# Editing a minibinder against S-adenosylmethionine decarboxylase

The target is S-adenosylmethionine decarboxylase from Actinomyces.

Target sequence: MQPASICSVGFRLSGAQRDTLDDLEAIERALRRVADAAALTPVASVHHRFQPQGISAVLVLAESHIAIHTWPEERTAHVTLTSCRDLPADTIVSVSRLLKGDLGAGTVVSGTVVV

Starting binder: QNLAGLSPEEQEFQVQARMDMIVILMALAASDKSSREEKKEAIRVGRELLEQIKDFLPPYVVDSFRKELDASEARANQ

Co-folded model of the target and the binder:
């Protein structure tokens, strides 16, 4: 039996829509669309709202997760997609474009860490 | 694990990963499906993770996590 590799892709969004970053329904919808684009199946959704603003949300997958942490005051968000296998490069591109559109971001920068 | 020795990019990733886990642990502590022991362990680990990252986060974020962990502990002790 070979140990599974963990692949984590981070997406840093800048210039995003302030109201969207503080809108839980929009955030949860964006995470579900990310899961769909990556062909991953959610099993639970959890979140925490900060005062005066900001959301941390996690879409729990069978053996991984997708998380977002938003900073409406800075118009930034960080999304992490963790999987027990490598994600195809075209999937990473699709997710980047999806997040940019859903959150109204000006830029998205991504990076991969294999653990 | 010493976060202060990491590059800024590695620090950001490790801080975000711990925030992810804190949110999950708070949800476990709130779940009716968790035993009292599971809730106490989730809260303990959540506090440990928060201590590891508190200096990398704005105070209002740290305060919000701490308040929720405190409330969860109070509920678990009833």
């Amino acid at each position: 039996m070979q140990p599974a590799s963990i692949c984590s892709v981070g997406f840093r969004l800048s210039g995003a829509q302030r109201d969207t970053l503080d809108d839980l329904e929009a955030i949860e919808r964006a995470l579900r669309r990310v899961a769909d684009a990556a062909a991953l199946t959610p099993v639970a959704s959890v979140h925490h709202r900060f005062q005066p603003q900001g959301i941390s949300a996690v879409l729990v997958l069978a053996e991984s997760h997708i998380a977002i942490h938003t900073w409406p005051e800075e118009r930034t968000a960080h999304v992490t997609l963790t999987s027990c296998r490598d994600l195809p490069a075209d999937t990473i591109v699709s997710v980047s474009r999806l997040l940019k559109g859903d959150l109204g971001a000006g830029t998205v920068v991504s990076g991969t860490v294999v653990v | 694990q010493n976060l202060a020795g990491l590059s800024p990019e590695e620090q950001e990733f490790q801080v975000q990963a711990r925030m992810d886990m804190i949110v999950i642990l708070m949800a476990l502590a709130a779940s009716d499906k968790s035993s009292r022991e599971e809730k106490k362990e989730a809260i303990r680990v959540g506090r440990e993770l928060l201590e590891q990252i508190k200096d990398f986060l704005p105070p209002y974020v740290v305060d919000s996590f701490r308040k929720e962990l405190d409330a969860s502990e109070a509920r678990a002790n009833q």

All structures and binding outcomes here are computer predictions, not measurements.

## Trial 1: p.Glu12His, p.Met26Leu and p.Tyr60Phe

The binder's Glu12 forms a salt bridge with target Arg12 and touches His78. Met26 rests on target His48, while Tyr60 meets target Phe50 and Pro52 and hydrogen-bonds to Glu73. The predicted effect of these edits on binding is strongly negative.

His12 only grazes His78, Leu26 keeps His48, and Phe60, lacking the hydroxyl, trades tyrosine's partners for target Trp71. Other helix 1 contacts loosen, suggesting a shifted pose that cannot be pinned on one edit.

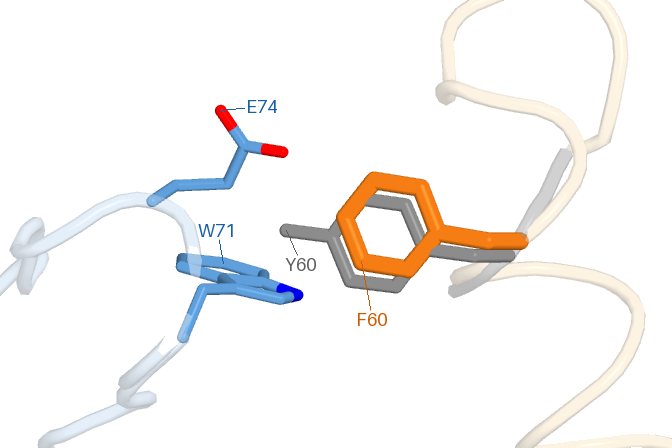
The p.Tyr60Phe site near target Trp71 and Glu74, with the old binder overlaid on the new pose (old side chain gray, new orange, target residues blue). Throughout, dashed lines are the polar contacts of just the one model drawn; the text follows the consensus of the predictions, so the two can differ.

## Trial 2: p.Glu12Leu, p.Met26Thr and p.Ser64Asp

Alongside Glu12 and Met26, this trial changes helix 3's Ser64, which hydrogen-bonds to target His48 and touches Phe50. The combination likely disfavors complex formation.

Leu12 retains only His78, Thr26 has no lasting contact, and Asp64 keeps Phe50 but bonds to target Gln51's backbone instead. Losing His48 from both helices may be the cost.

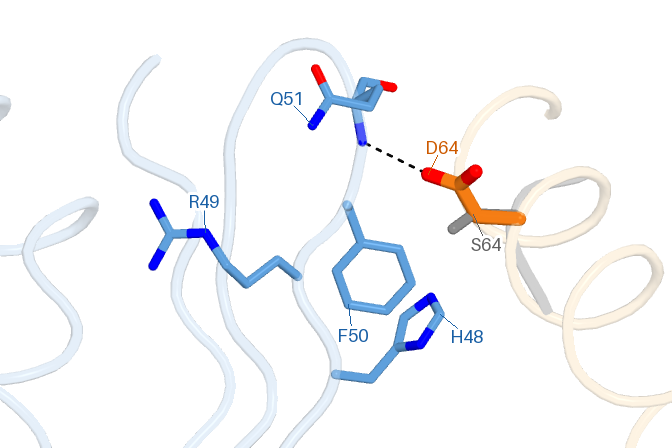
The p.Ser64Asp site with target His48, Arg49, Phe50 and Gln51.

## Trial 3: p.Asp55Glu

Asp55, in binder helix 2, makes no sustained target contact. Following the edit, the modelled complex is about equally stable.

Glu55 also stays clear, so its extra length probably goes unused. The starting design remains the running best.

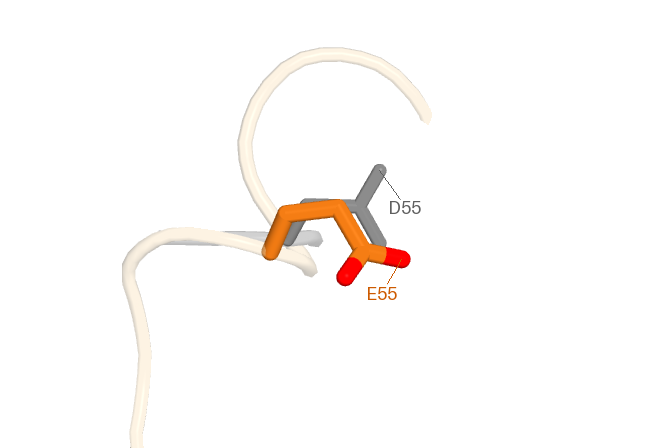
The p.Asp55Glu site, with no target residue close enough to draw.

## Trial 4: p.Glu12Leu

Glu12, which contacts target Arg12 and His78, now changes alone. The predicted effect on binding is neutral.

Leu12 gives up the salt bridge but still leans on His78. The charge pair appears dispensable, pointing to the other edits, or the combination, for trial 2's decline. Glu12 stays.

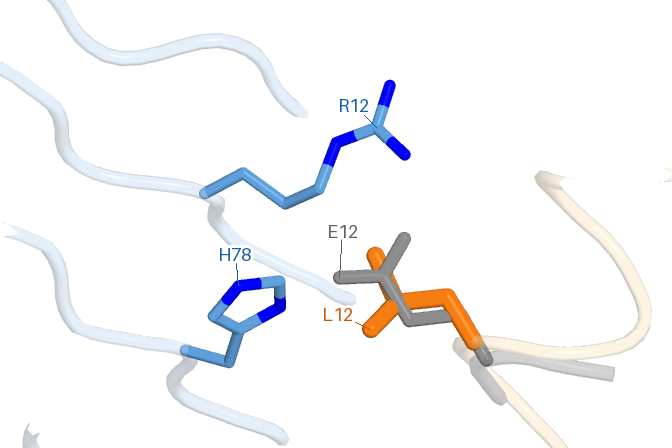
The p.Glu12Leu site with target Arg12 and His78.

## Trial 5: p.Gln16Asp

Gln16, in binder helix 1, lies against target His69 and His78. The edit likely favors complex formation.

Asp16 keeps both contacts, hydrogen-bonds to His78 and gains a backbone hydrogen bond to His69. A shorter side chain may let the helix settle closer to the target's strands. The edit joins the running best.

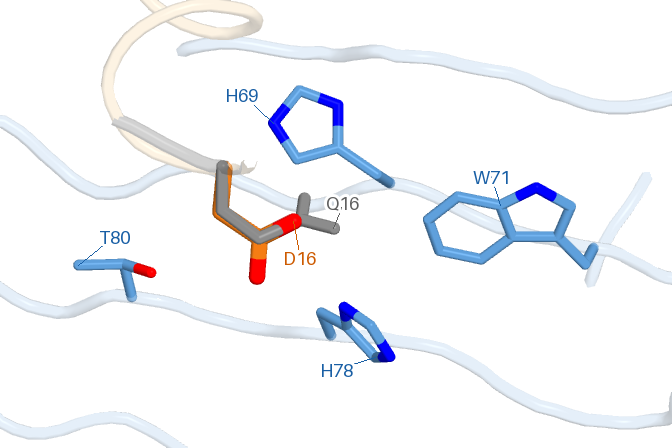
The p.Gln16Asp site with target His69, Trp71, His78 and Thr80.

## Trial 6: p.Asp16Asn

The binder's new Asp16 bonds to target His69 and His78. Following this edit, the predicted complex is about as stable as before.

Asn16, similar in size but neutral, reproduces those contacts, so the negative charge seems unnecessary. Asp16 is retained.

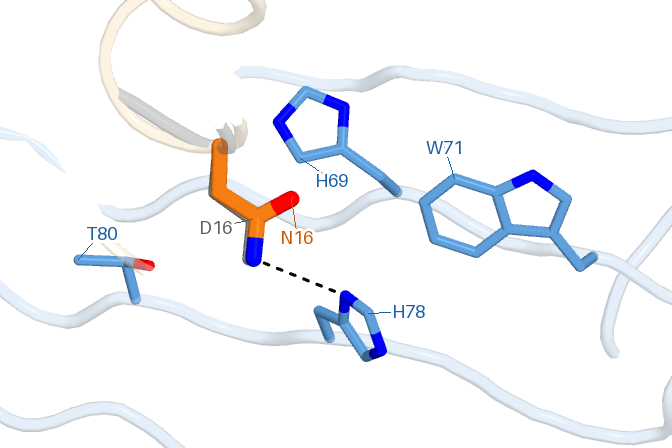
The p.Asp16Asn site with target His69, Trp71, His78 and Thr80.

## Trial 7: p.Lys40Leu

Lys40, in binder helix 2, has no regular target partner. The edit's computed effect on binding is neutral.

Leu40 finds none either, presumably leaving its hydrophobic side chain nothing on the target to bury against. Lys40 stays.

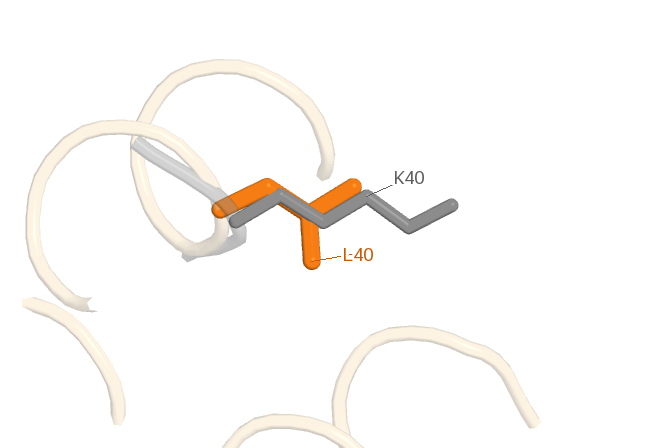
The p.Lys40Leu site, with no target residue within drawing range.

## Trial 8: p.Asp20Thr

Asp20, in binder helix 1, hydrogen-bonds to target His65 and His69 and touches Ala67. This edit likely favors formation of the complex.

Thr20 loses His65, keeps His69 and Ala67, and adds target Val58, while binder Met19 regains contact with target Trp71. A hydroxyl paired with a methyl probably suits this partly nonpolar patch better than a carboxylate, which is costly to bury. Thr20 is carried forward.

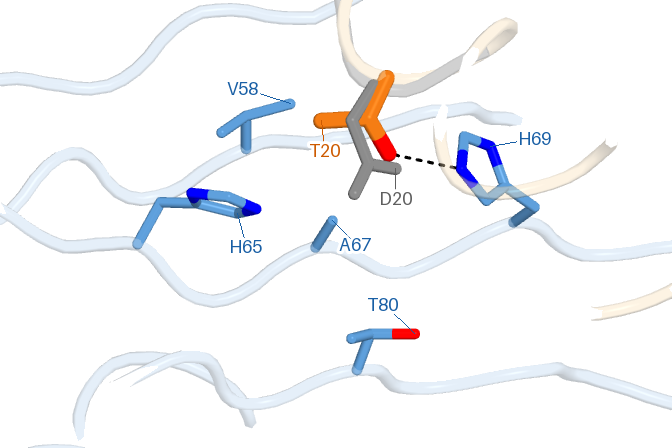
The p.Asp20Thr site with target Val58, His65, Ala67, His69 and Thr80.

## Trial 9: p.Ile24Leu

The binder's Ile24 sits against target Val58. With leucine there, the modelled complex is about equally stable.

Leu24 touches the same valine, suggesting that either branching pattern fits. The running best is unchanged.

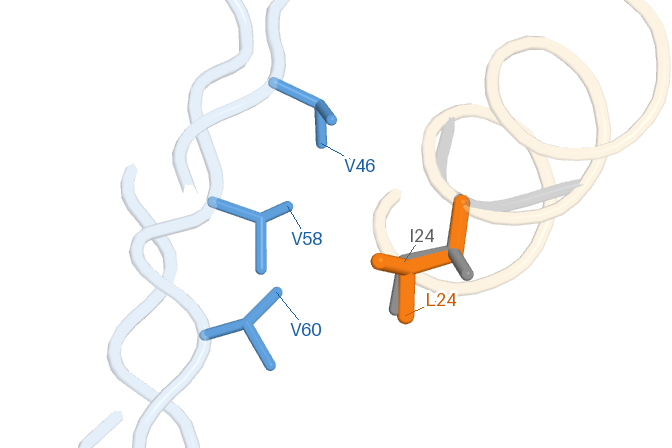
The p.Ile24Leu site with target Val46, Val58 and Val60.

## Trial 10: p.Glu12Val, p.Tyr60Ile and p.Glu68Lys

Binder Glu12 contacts target Arg12 and His78, Tyr60 engages Phe50, Pro52 and Glu73, and Glu68 touches His48. The predicted effect of the three edits on binding is negative.

Val12 touches Arg12 without a salt bridge, Lys68 keeps His48, and Ile60 merely brushes target Gln51 and Pro52. Losing tyrosine's ring and Glu73 hydrogen bond is a plausible cause, though not isolated.

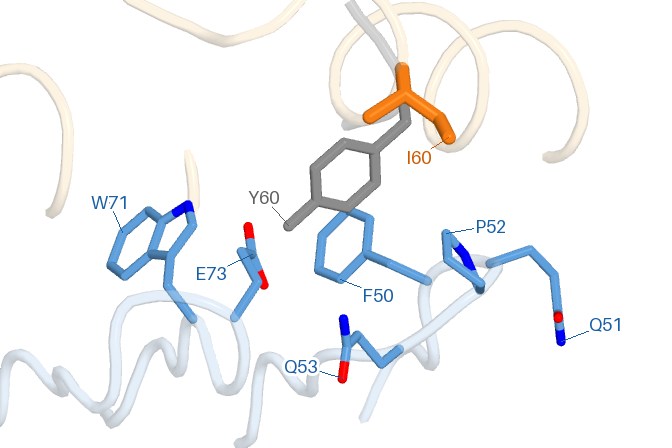
The p.Tyr60Ile site with target Phe50, Gln51, Pro52, Gln53, Trp71 and Glu73.

## Trial 11: p.Ala27Ser, p.Pro58Met and p.Phe65Leu

The binder's Ala27 meets target Val46, its loop residue Pro58 skims Trp71, and Phe65 spans His48 and Phe50. Together the edits likely disfavor complex formation.

Ser27 keeps Val46 and Met58 presses on Trp71, but Leu65 loses His48. Binder Met19 and Tyr60 also leave Trp71 and Phe50, respectively. Poorer packing around these rings may be responsible, with each edit's share unknown.

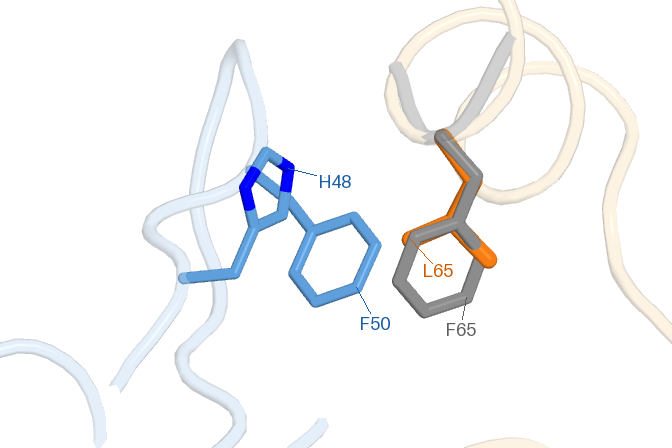
The p.Phe65Leu site with target His48 and Phe50.

## Trial 12: p.Met26Glu, p.Val61Lys and p.Ala71Gln

Binder Met26 rests on target His48, Val61 touches Phe50, and Ala71 has no persistent contact. Following these edits, the predicted complex is more stable.

Glu26 hydrogen-bonds to His48. Lys61 lies along target Phe50 and Trp71 and bonds to Thr70's backbone, as suits a long hydrocarbon stem ending in an amine. Gln71 remains unengaged. The new bonds may explain the gain, but no edit is tested alone. All three enter the running best.

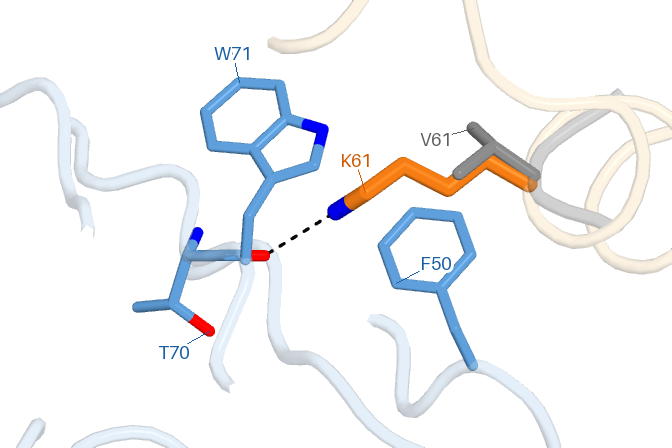
The p.Val61Lys site with target Phe50, Thr70 and Trp71.

## Trial 13: p.Ile24Leu

Ile24 still contacts target Val58 in the updated binder. The edit's expected effect on binding is neutral.

Leu24 again preserves that contact, so the two isomers seem interchangeable here too. Ile24 stays.

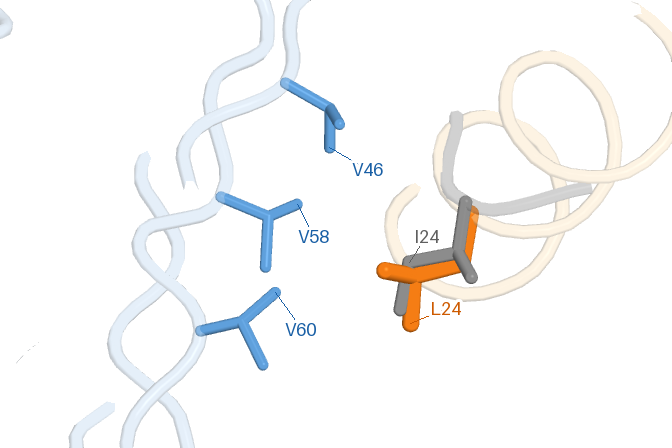
The p.Ile24Leu site beside target Val46, Val58 and Val60.

## Trial 14: p.Phe13Leu

Phe13, in binder helix 1, lies on target Ser8. The edit likely leaves complex formation unaffected.

Leu13 touches target Val113 instead, and binder Glu12 loses a hydrogen bond it had acquired to His78. An aromatic ring appears optional, and Phe13 remains.

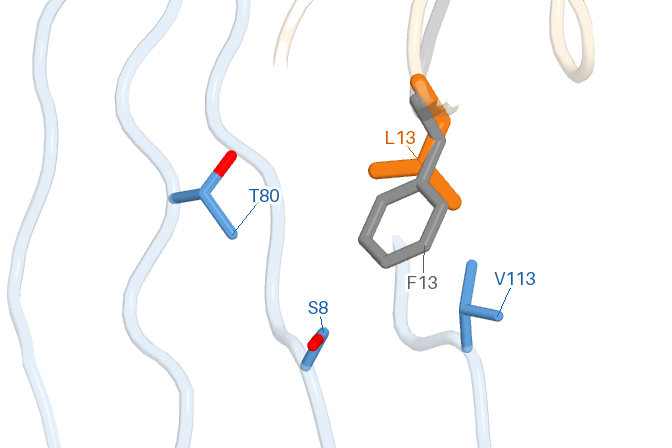
The p.Phe13Leu site with target Ser8, Thr80 and Val113.

## Trial 15: p.Asp16Ser

Binder Asp16 touches and bonds to target His69 and His78. With serine, the modelled complex is about equally stable.

Ser16 retains only the backbone hydrogen bond to His69. Aspartate, asparagine and serine all make this bond and glutamine does not, so shortness may matter more than bonding to His78. Asp16 stays.

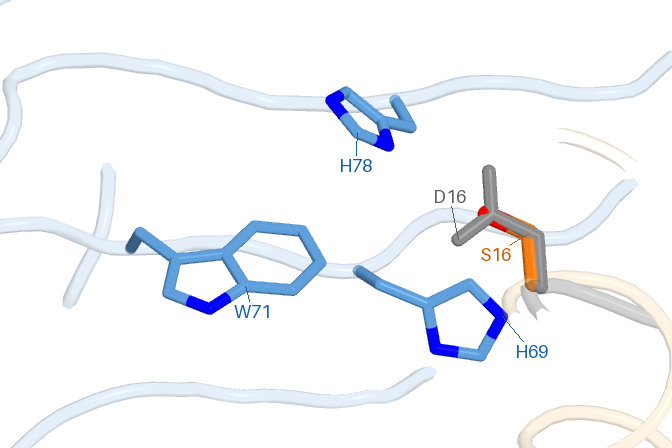
The p.Asp16Ser site with target His69, Trp71 and His78.

## Trial 16: p.Glu12Asp, p.Ile24Val and p.Ala27Val

The binder's Glu12 bonds to target Arg12 and His78, Ile24 touches Val58, and Ala27 touches Val46. The predicted net effect on binding is neutral.

Asp12 only rests on His78, Val24 loses Val58, and Val27 keeps Val46. Binder Phe13 and Val23 lose Ser8 and Val58, respectively, while Tyr60 gains target Gln53. The contacts do not explain why these losses cost so little. The edits are not kept.

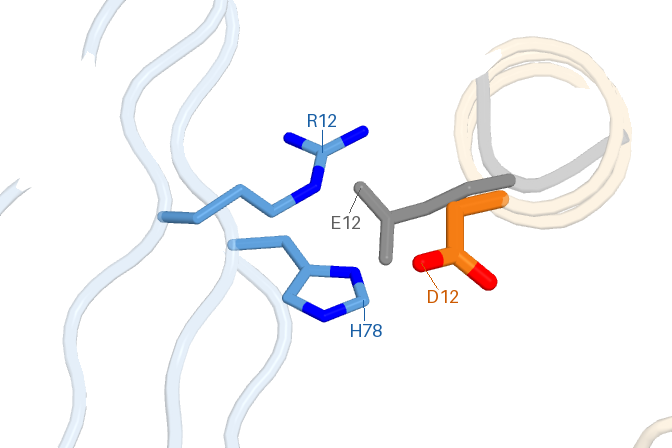
The p.Glu12Asp site with target Arg12 and His78.

## What the predictions favor

The best design comes from trial 12 and carries p.Gln16Asp, p.Asp20Thr, p.Met26Glu, p.Val61Lys and p.Ala71Gln. Its predicted binding is far better than the starting design's, with a confidently modelled interface.

Final binder: QNLAGLSPEEQEFQVDARMTMIVILEALAASDKSSREEKKEAIRVGRELLEQIKDFLPPYKVDSFRKELDQSEARANQ

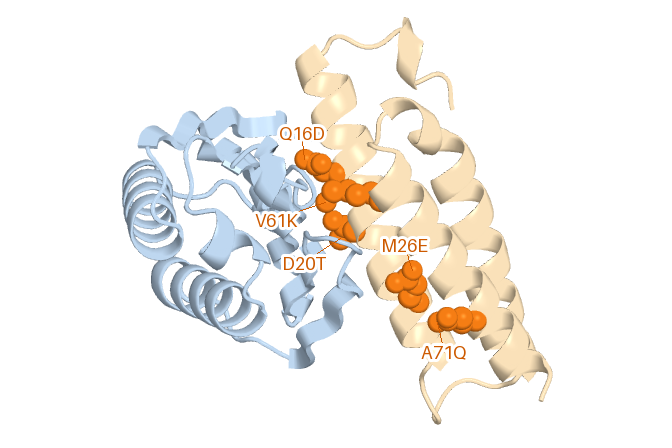
The whole final complex, with the target pale blue, the binder pale orange and side chains that differ from the start as orange spheres.

Along binder helix 1, the predictions favor a short polar residue at 16, permitting a backbone bond to target His69, and threonine at 20, serving both His69 and the nonpolar Val58 and Ala67. Met19 covers target His69 and Trp71, while Val23, Ile24 and Ala27 face Val46 and Val58.

Around target His48, Phe50 and Trp71, they favor ring packing combined with hydrogen bonds, supplied by binder Glu26, Tyr60, Lys61, Ser64 and Phe65, although this evidence comes from grouped edits. Binder positions 12, 13 and 24 tolerate some substitution, and the helix 2 edits offer nothing.

The predictions argue against glutamine at 16 and aspartate at 20. More tentatively, they discourage replacing Tyr60 or giving up contacts with target His48.